# Tuning a minibinder against a Nocardia helix-turn-helix protein

The target is a helix-turn-helix protein from Nocardia, or possibly one domain of it. Its binding site combines an exposed strand edge, a hydrophobic patch beside a helix, and several charged side chains.

Target sequence: MSDLQLPTLAEFVRGRRALPTESAPSGMSRQHLATAIHSSVGYIAKIEQGDARSPSAGVLDALSNVFGLDHDERAHLFRLAGQSVPNPETATEPTVLQPTLDALAPHPAAAVDHCGNILAANDAFDRAFPEARASGNTVHWLFTNPFARLVVEEWEREASLAVAQLRHYAADIRDPEPLRRLIDGLSSRPDFRRLWTAERVAARRPNPTMRLRDARTGTVYTIRIEEFVATGHGGAPRMLIGLLPGSNTTESQ

Starting minibinder, 65 residues: MKKKTTKEVLEFVKNSGHGVEIIRPSSDDEELSEEYLKILAKALLGFSDELAKEFEKEFGIKISS

Here is the predicted structure of the unmutated complex.
Amino acid sequence: MSDLQLPTLAEFVRGRRALPTESAPSGMSRQHLATAIHSSVGYIAKIEQGDARSPSAGVLDALSNVFGLDHDERAHLFRLAGQSVPNPETATEPTVLQPTLDALAPHPAAAVDHCGNILAANDAFDRAFPEARASGNTVHWLFTNPFARLVVEEWEREASLAVAQLRHYAADIRDPEPLRRLIDGLSSRPDFRRLWTAERVAARRPNPTMRLRDARTGTVYTIRIEEFVATGHGGAPRMLIGLLPGSNTTESQ
Amino acid sequence: MKKKTTKEVLEFVKNSGHGVEIIRPSSDDEELSEEYLKILAKALLGFSDELAKEFEKEFGIKISS
């Protein structure tokens, strides 16, 4: 088992409290945080030790405000505490995804779960991301496969986002073992360790585009990423589409 | 013809009751093309036949055309 931590409420609070700021270059003390959220040092310690059961929404809101969390980070905090945003029922069966992905040709498209496992992909995806479907996991491919750094032009940016999204979705995972195996399998890699321990969380791409290099020709091109998520269902698929150059997304006039 | 802006489309899907959300980084409220709306509808079909049909009706498009 690696020394890398799974995303837990305890780890999140400890990590955010320890972040340097201008007013607190060594991070915030437990006493400072307790005062800021109108709580006790003992309660903060209990949270950070994993001993606090279901902090109230009020406590979570106060933590969100003190840490300056954005929408995605706040949602992550609530999910870690066991308070997920309510979601209407319906889940899409994974077995219907392949025909949909095929219909999206010529655009690379794939369905992935919250751990980054590739549930389905079309032929265009295989051409854009060599060996990714065969590897079975987008994050593992990104860090271990030589094609990843070859075809992903802005690898550092994309790897940072992939890790932040993995952390974001991890709060919805009921069975932590697949995530633990993924993290342990990557834990010896300095770039993965660095990005994971940065503890960034993101549900959204800050930039919708991704620059790729064609592995055969070396030609650089840009795709536009669209992401569809089934909300409220751990392990439910995310669908990703990379719109090829020349696709019109807006009315031209 | 119905207004087919980014905001209206994303809100329609999110508020549809089918548990699907389109995660979009852009904040600009652009009018979306018919070509793009068809791509979105095709993707939505992978999640829910009913959502895709509601989307087609709401925005006046058909996947097969």

Initially, the binder's first strand pairs with the backbone of target E227 and V229, while its second helix covers target F228 and L243. The loop between them meets the target's C-terminal tail.

All structures and outcomes here are computational predictions, unconfirmed by experiment. Mutations always refer to the binder, and each candidate is built on and compared with the best design so far.

## Candidate 1: E31A+E34I+L44Q

What happens if two glutamates turn nonpolar and a helix leucine turns polar?

Result: The combination is computed to be strongly unfavorable. Previously, binder E31 made a backbone hydrogen bond with target E251, which binder E34 grazed, and binder L44 lay against target F228. Glutamine may suit that ring poorly, but the candidate cannot be placed reliably, so the cause stays open.

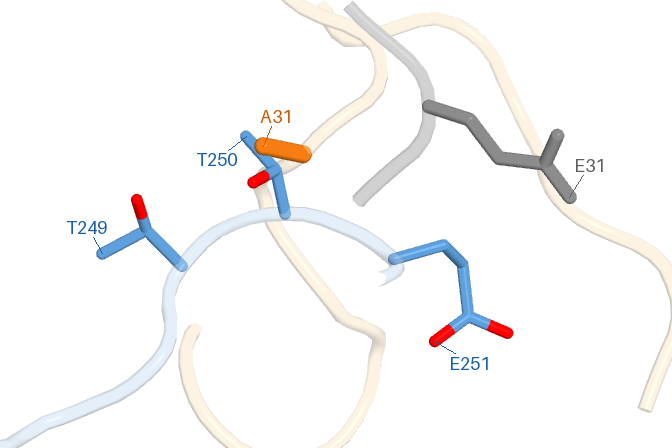
E31A overlaid on the earlier pose, with the old side chain gray, the new one orange, and target T249, T250 and E251 blue. In every panel, a dashed line is a polar contact in that particular model; the description keeps to bonds found in a majority of the models.

## Candidate 2: G17L+E31K+S33F

How do the loops respond to a leucine, a reversed charge and an aromatic ring?

Result: This set is computed to be highly unfavorable. Binder G17 had no lasting contact, while E31 and S33 hydrogen-bonded to the target's tail. Lysine could in principle attract target E251, but no dependable binding arrangement emerges to test that idea.

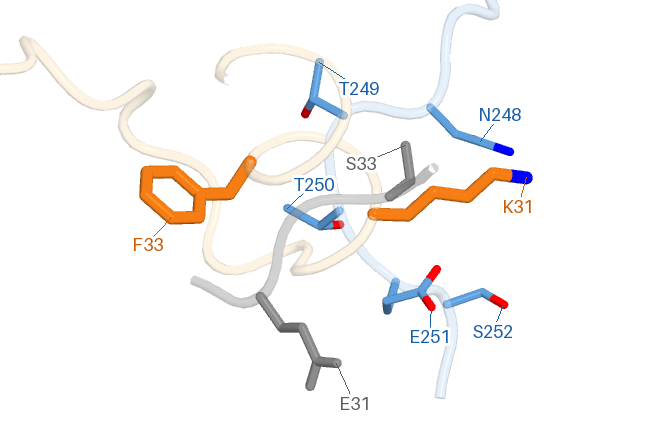
S33F and E31K superimposed on the earlier pose, beside target N248 through S252.

## Candidate 3: E35V+Y36K+S48H

Can lysine replace the second helix's tyrosine, alongside two peripheral mutations?

Result: The change is computed to be very unfavorable. Binder Y36 hydrogen-bonded to target E226; lysine loses that bond and sits near target R224, though it still touches target L243. Repulsion between the positive charges plausibly contributes. Binder V35 and H48 make no stable contact.

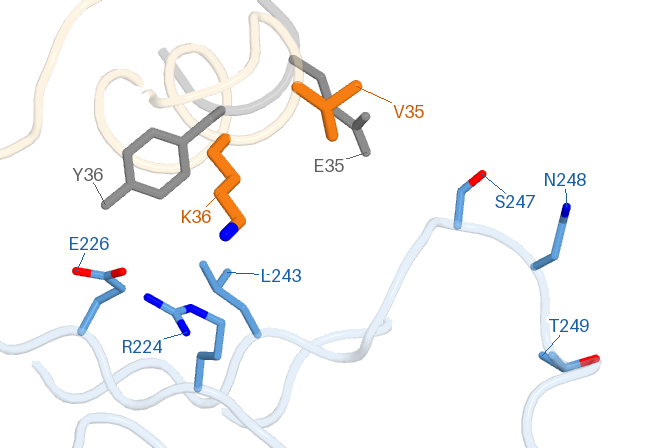
Y36K and E35V with target R224, E226, L243 and N248.

## Candidate 4: G17A+S33G+L44F

What if one loop loses a glycine, another gains one, and position 44 becomes aromatic?

Result: Together, these are computed to be unfavorable by a wide margin. Binder F44 meets target F228 just as leucine did, but binder G33 only brushes the target's tail, where serine made hydrogen bonds. A looser loop may be part of the cost. The starting design remains the best so far.

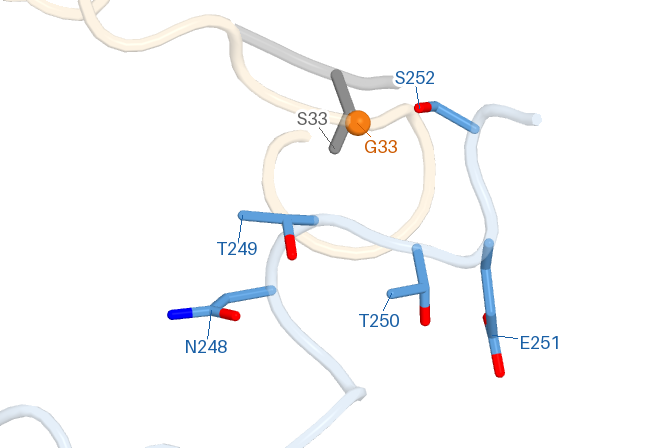
S33G alongside target N248 through S252.

## Candidate 5: L40Y+K42T

Does the second helix benefit from two side chains bearing hydroxyl groups?

Result: The pair is computed to be favorable, and both mutations carry forward. Binder Y40 keeps leucine's contact with target F228 and adds a hydrogen bond to target E226. Binder T42 settles against target A103 and L104, which lysine hardly reached. Tyrosine seems suited to a boundary between nonpolar and charged surface, although either mutation could supply the gain.

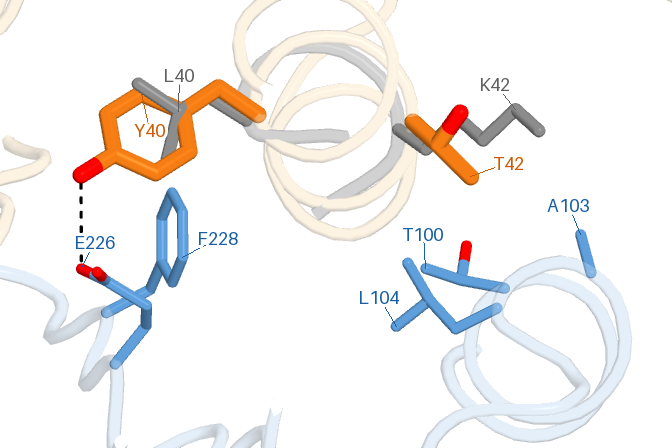
K42T and L40Y with target A103, L104, E226 and F228.

## Candidate 6: E21L+E31Q+L32K

What follows from a leucine on the strand, plus glutamine and lysine in the connecting loop?

Result: A large unfavorable effect is computed. Binder L21 preserves the backbone bond to target V229, but binder positions 31 and 32 let go of target T250 and T249, respectively. Binder Y36 also parts from target E226, so the lost contacts lie outside the strand.

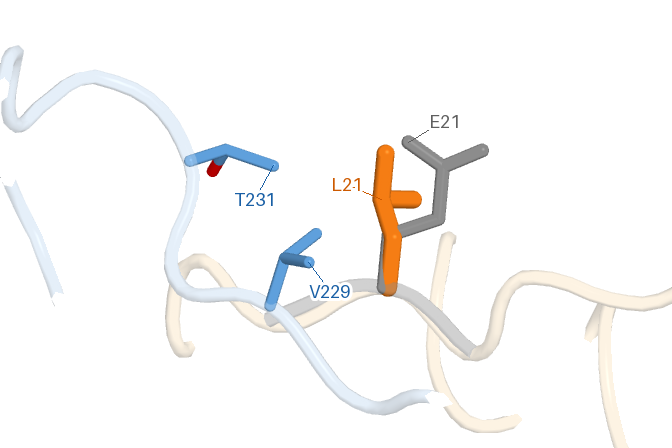
E21L next to target V229 and T231.

## Candidate 7: K4Y+R24S+A52S

How does the design fare with serine for the arginine after the strand, plus two mutations outside the interface?

Result: This candidate is computed to be favorable and becomes the best design so far. Binder R24 formed a salt bridge with target E226 but lay close to target R224. Serine hydrogen-bonds to the same glutamate, probably without that repulsion. The binder also repositions, and although its Y4 and S52 make no persistent contact, their contribution cannot be excluded.

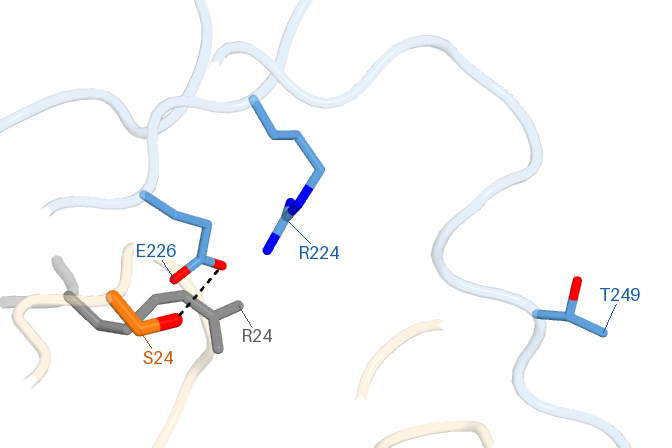
R24S with target R224, E226 and T249.

## Candidate 8: S33H+Y40K+L44W

Will the site take lysine and tryptophan on the helix, with histidine in the loop?

Result: The trio is computed to be strongly unfavorable. No trustworthy pose is found, leaving the new contacts unknown. Binder S33 had bonded to the backbone of target S247, and binder Y40 and L44 both touched target F228. Lysine might pair with target E226, but it lacks tyrosine's flat packing surface.

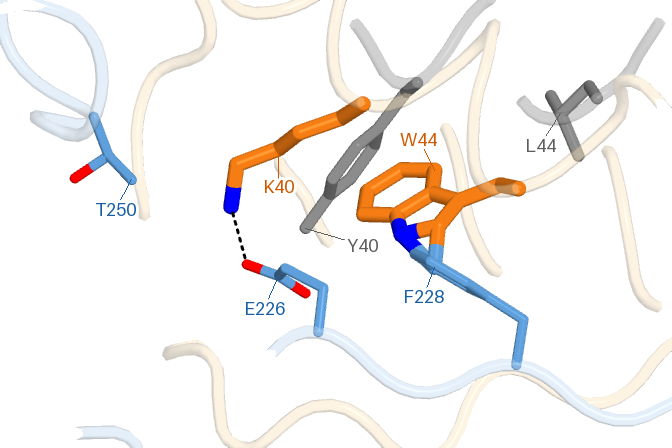
Y40K and L44W near target E226, F228 and T250.

## Candidate 9: Y36F+Y40L+K53E

What if both interface tyrosines turn nonpolar while a third-helix charge flips?

Result: The outcome is computed to be markedly unfavorable. Binder F36 still touches target E226 and L243, and binder L40 still meets target F228, but both tyrosine hydrogen bonds to target E226 vanish. Binder E53 stays off the interface. Covering a carboxylate while removing its partners is a likely penalty.

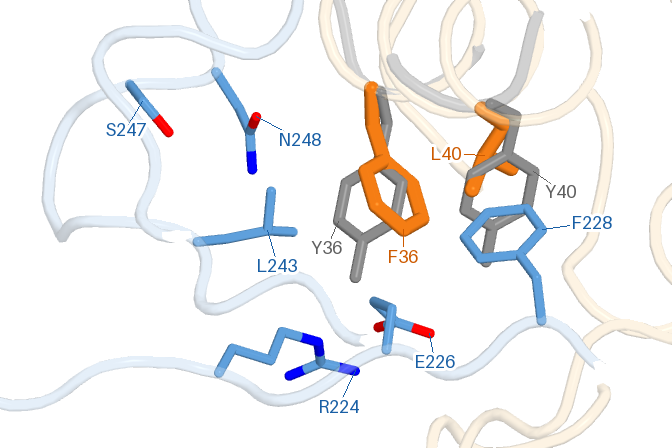
Y36F and Y40L with target E226, F228 and L243.

## Candidate 10: E21A+S24Q+P25A

Can the strand and adjoining loop accommodate two alanines and a glutamine?

Result: These mutations are computed to be unfavorable. Binder A21 retains strand pairing, and A25 keeps only target P208 among proline's partners. Binder position 24 trades its hydrogen bond to target E226 for a backbone bond to target R204 as the pose moves. That trade may matter, though it is not tested alone.

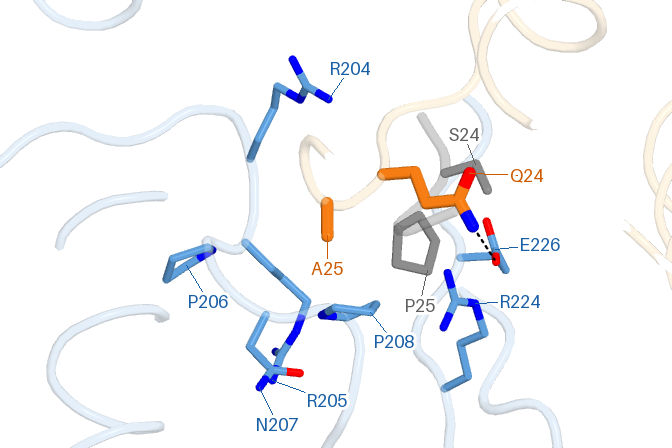
P25A and S24Q with target R204, P208 and E226.

## Candidate 11: V20E+S33T+I39Y

What comes of a charge on the strand, a branched loop residue and a ring at position 39?

Result: The effect is computed to be heavily unfavorable. Binder V20 only skimmed the target, S33 bonded to its tail, and I39 rested on target H107 and L243. Tyrosine could crowd that spot, but without a reliable model of the complex this is conjecture.

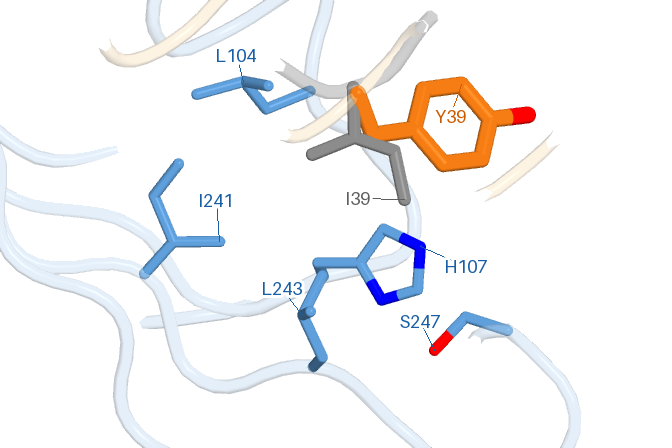
I39Y overlaid on the earlier pose, near target L104, H107, I241 and L243.

## Candidate 12: G19V+S33Y+I39E

How does glutamate at position 39 combine with two bulkier loop residues?

Result: It makes a set computed to be very unfavorable. Binder E39 gains a hydrogen bond to target H107, yet puts charge against target L104 and L243, probably at a cost in lost hydration. In the altered pose, binder V19 keeps just part of glycine's bonding to target T231, and binder Y33 leaves the target's tail.

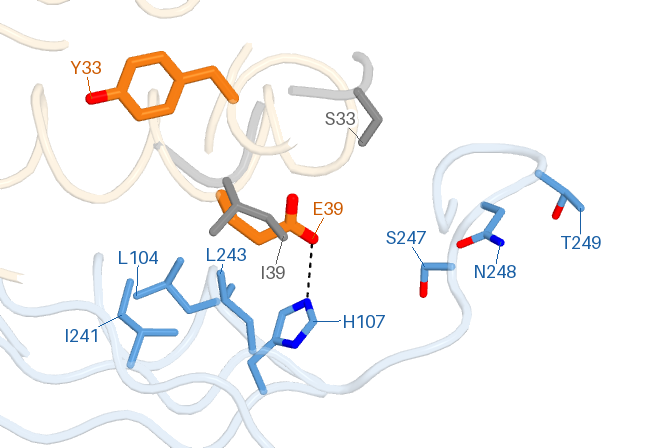
I39E and S33Y with target L104, H107, L243 and S247.

## Candidate 13: E30L+E35H+A43Y

Suppose two glutamates are replaced and a helix alanine grows into tyrosine: what then?

Result: This version is computed to be sharply unfavorable. Binder Y43 reaches beyond alanine's contact with target F228 to bond with the target strand's backbone, and binder H35 bonds to target H107. However, the binder shifts, its G19 and E21 lose their backbone bonds, and L30 forfeits a salt bridge to target R224. The larger ring may pry the strands apart.

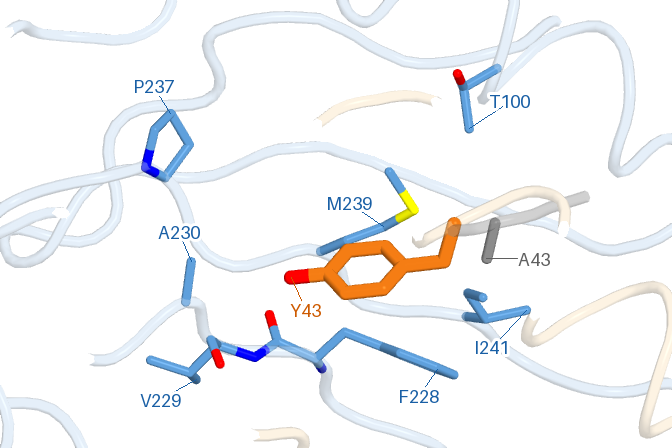
A43Y among target F228, V229, M239 and I241.

## Candidate 14: V20I+P25W+F47W

What do two tryptophans and a slightly larger strand residue bring?

Result: The bulkier design is computed to be unfavorable. Binder I20 and W47 newly reach target T92, and binder W25 lies along target R204 and R205. Meanwhile, binder position 47 loses target M239 and binder I23 loses target R204, suggesting that new contacts displace useful ones.

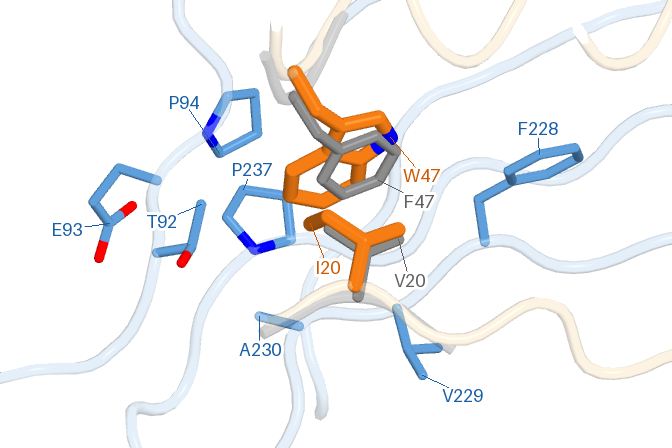
F47W and V20I with target T92, E93, P94 and F228.

## Candidate 15: A43L+L45D

Does the second helix accept leucine at position 43 and aspartate at 45?

Result: The pair is computed to be strongly unfavorable. Binder L43 adds target L104, M239 and I241 to alanine's contact with F228, while binder D45 loses a faint touch on target T100. Binder P25 and Y36 withdraw from target E226. Bulk at 43 may again disturb how the helix sits, though aspartate could also destabilize it.

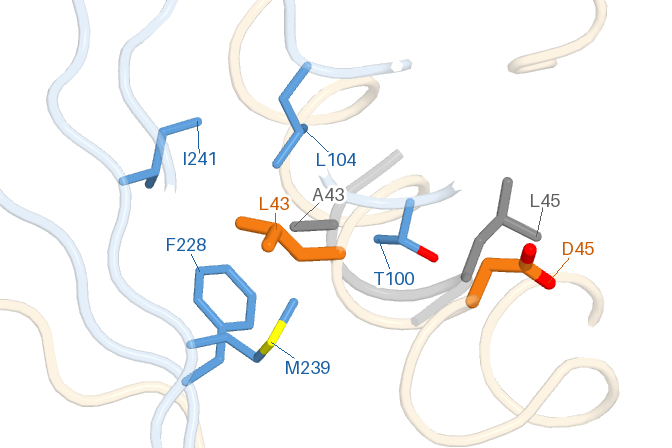
A43L and L45D with target T100, L104, F228 and M239.

## Candidate 16: P25A+Y36E+I39V

What happens when position 36 becomes acidic and positions 25 and 39 shrink?

Result: The combination is computed to be favorable, and all three mutations are kept. Binder E36 exchanges tyrosine's hydrogen bond to target E226 for a salt bridge with target R224. In the adjusted pose, binder V39 adds target I241 to H107 and L243, and binder A25 nestles against target R205, N207 and P208. Charge matching is a plausible explanation, consistent with candidate 3. P25A also appeared in unfavorable candidate 10, so its own effect is unresolved.

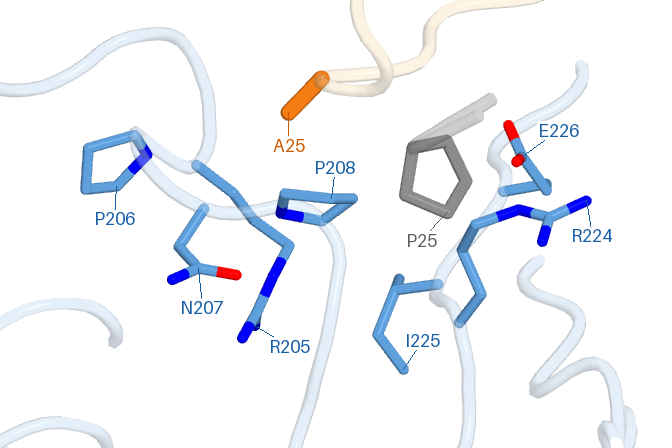
P25A beside target R205, N207, P208 and R224.

## The final design

Candidate 16 is the best overall, computed to be far more favorable than the start. It carries K4Y+R24S+P25A+Y36E+I39V+L40Y+K42T+A52S.

Final sequence: MKKYTTKEVLEFVKNSGHGVEIISASSDDEELSEEELKVYATALLGFSDELSKEFEKEFGIKISS

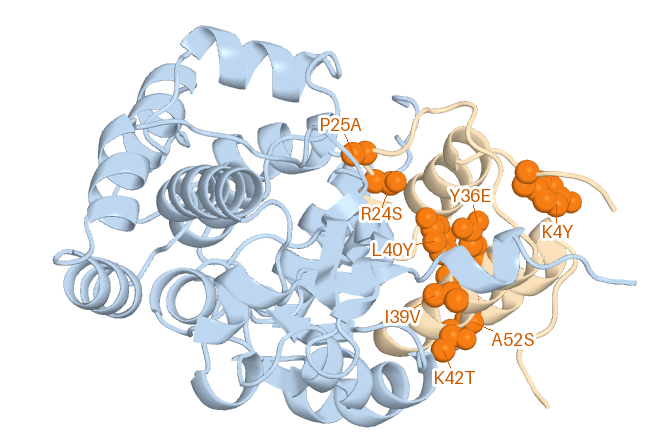
The whole final complex, with the target pale blue, the binder pale orange and side chains that differ from the start as orange spheres.

## What this target wants from a binder

The predictions favor backbone pairing from binder G19, E21 and I23 to target T231, V229 and E227. Beside it, binder I22, Y40, A43, L44 and F47 surround target F228 with nonpolar surface. Compact binder residues line the edges: V39 at target H107, I241 and L243, and T42 at target A103 and L104.

At the charged patch, they favor neutral hydroxyl donors, binder S24 and Y40, for target E226, and an acid at binder position 36 for target R224.

Because mutations came in groups, the cautions are inferences. The predictions argue against positive charge near target R224, bulk at binder position 43, and a charge or large ring at binder position 39. They also disfavor extra contacts gained at the expense of strand pairing.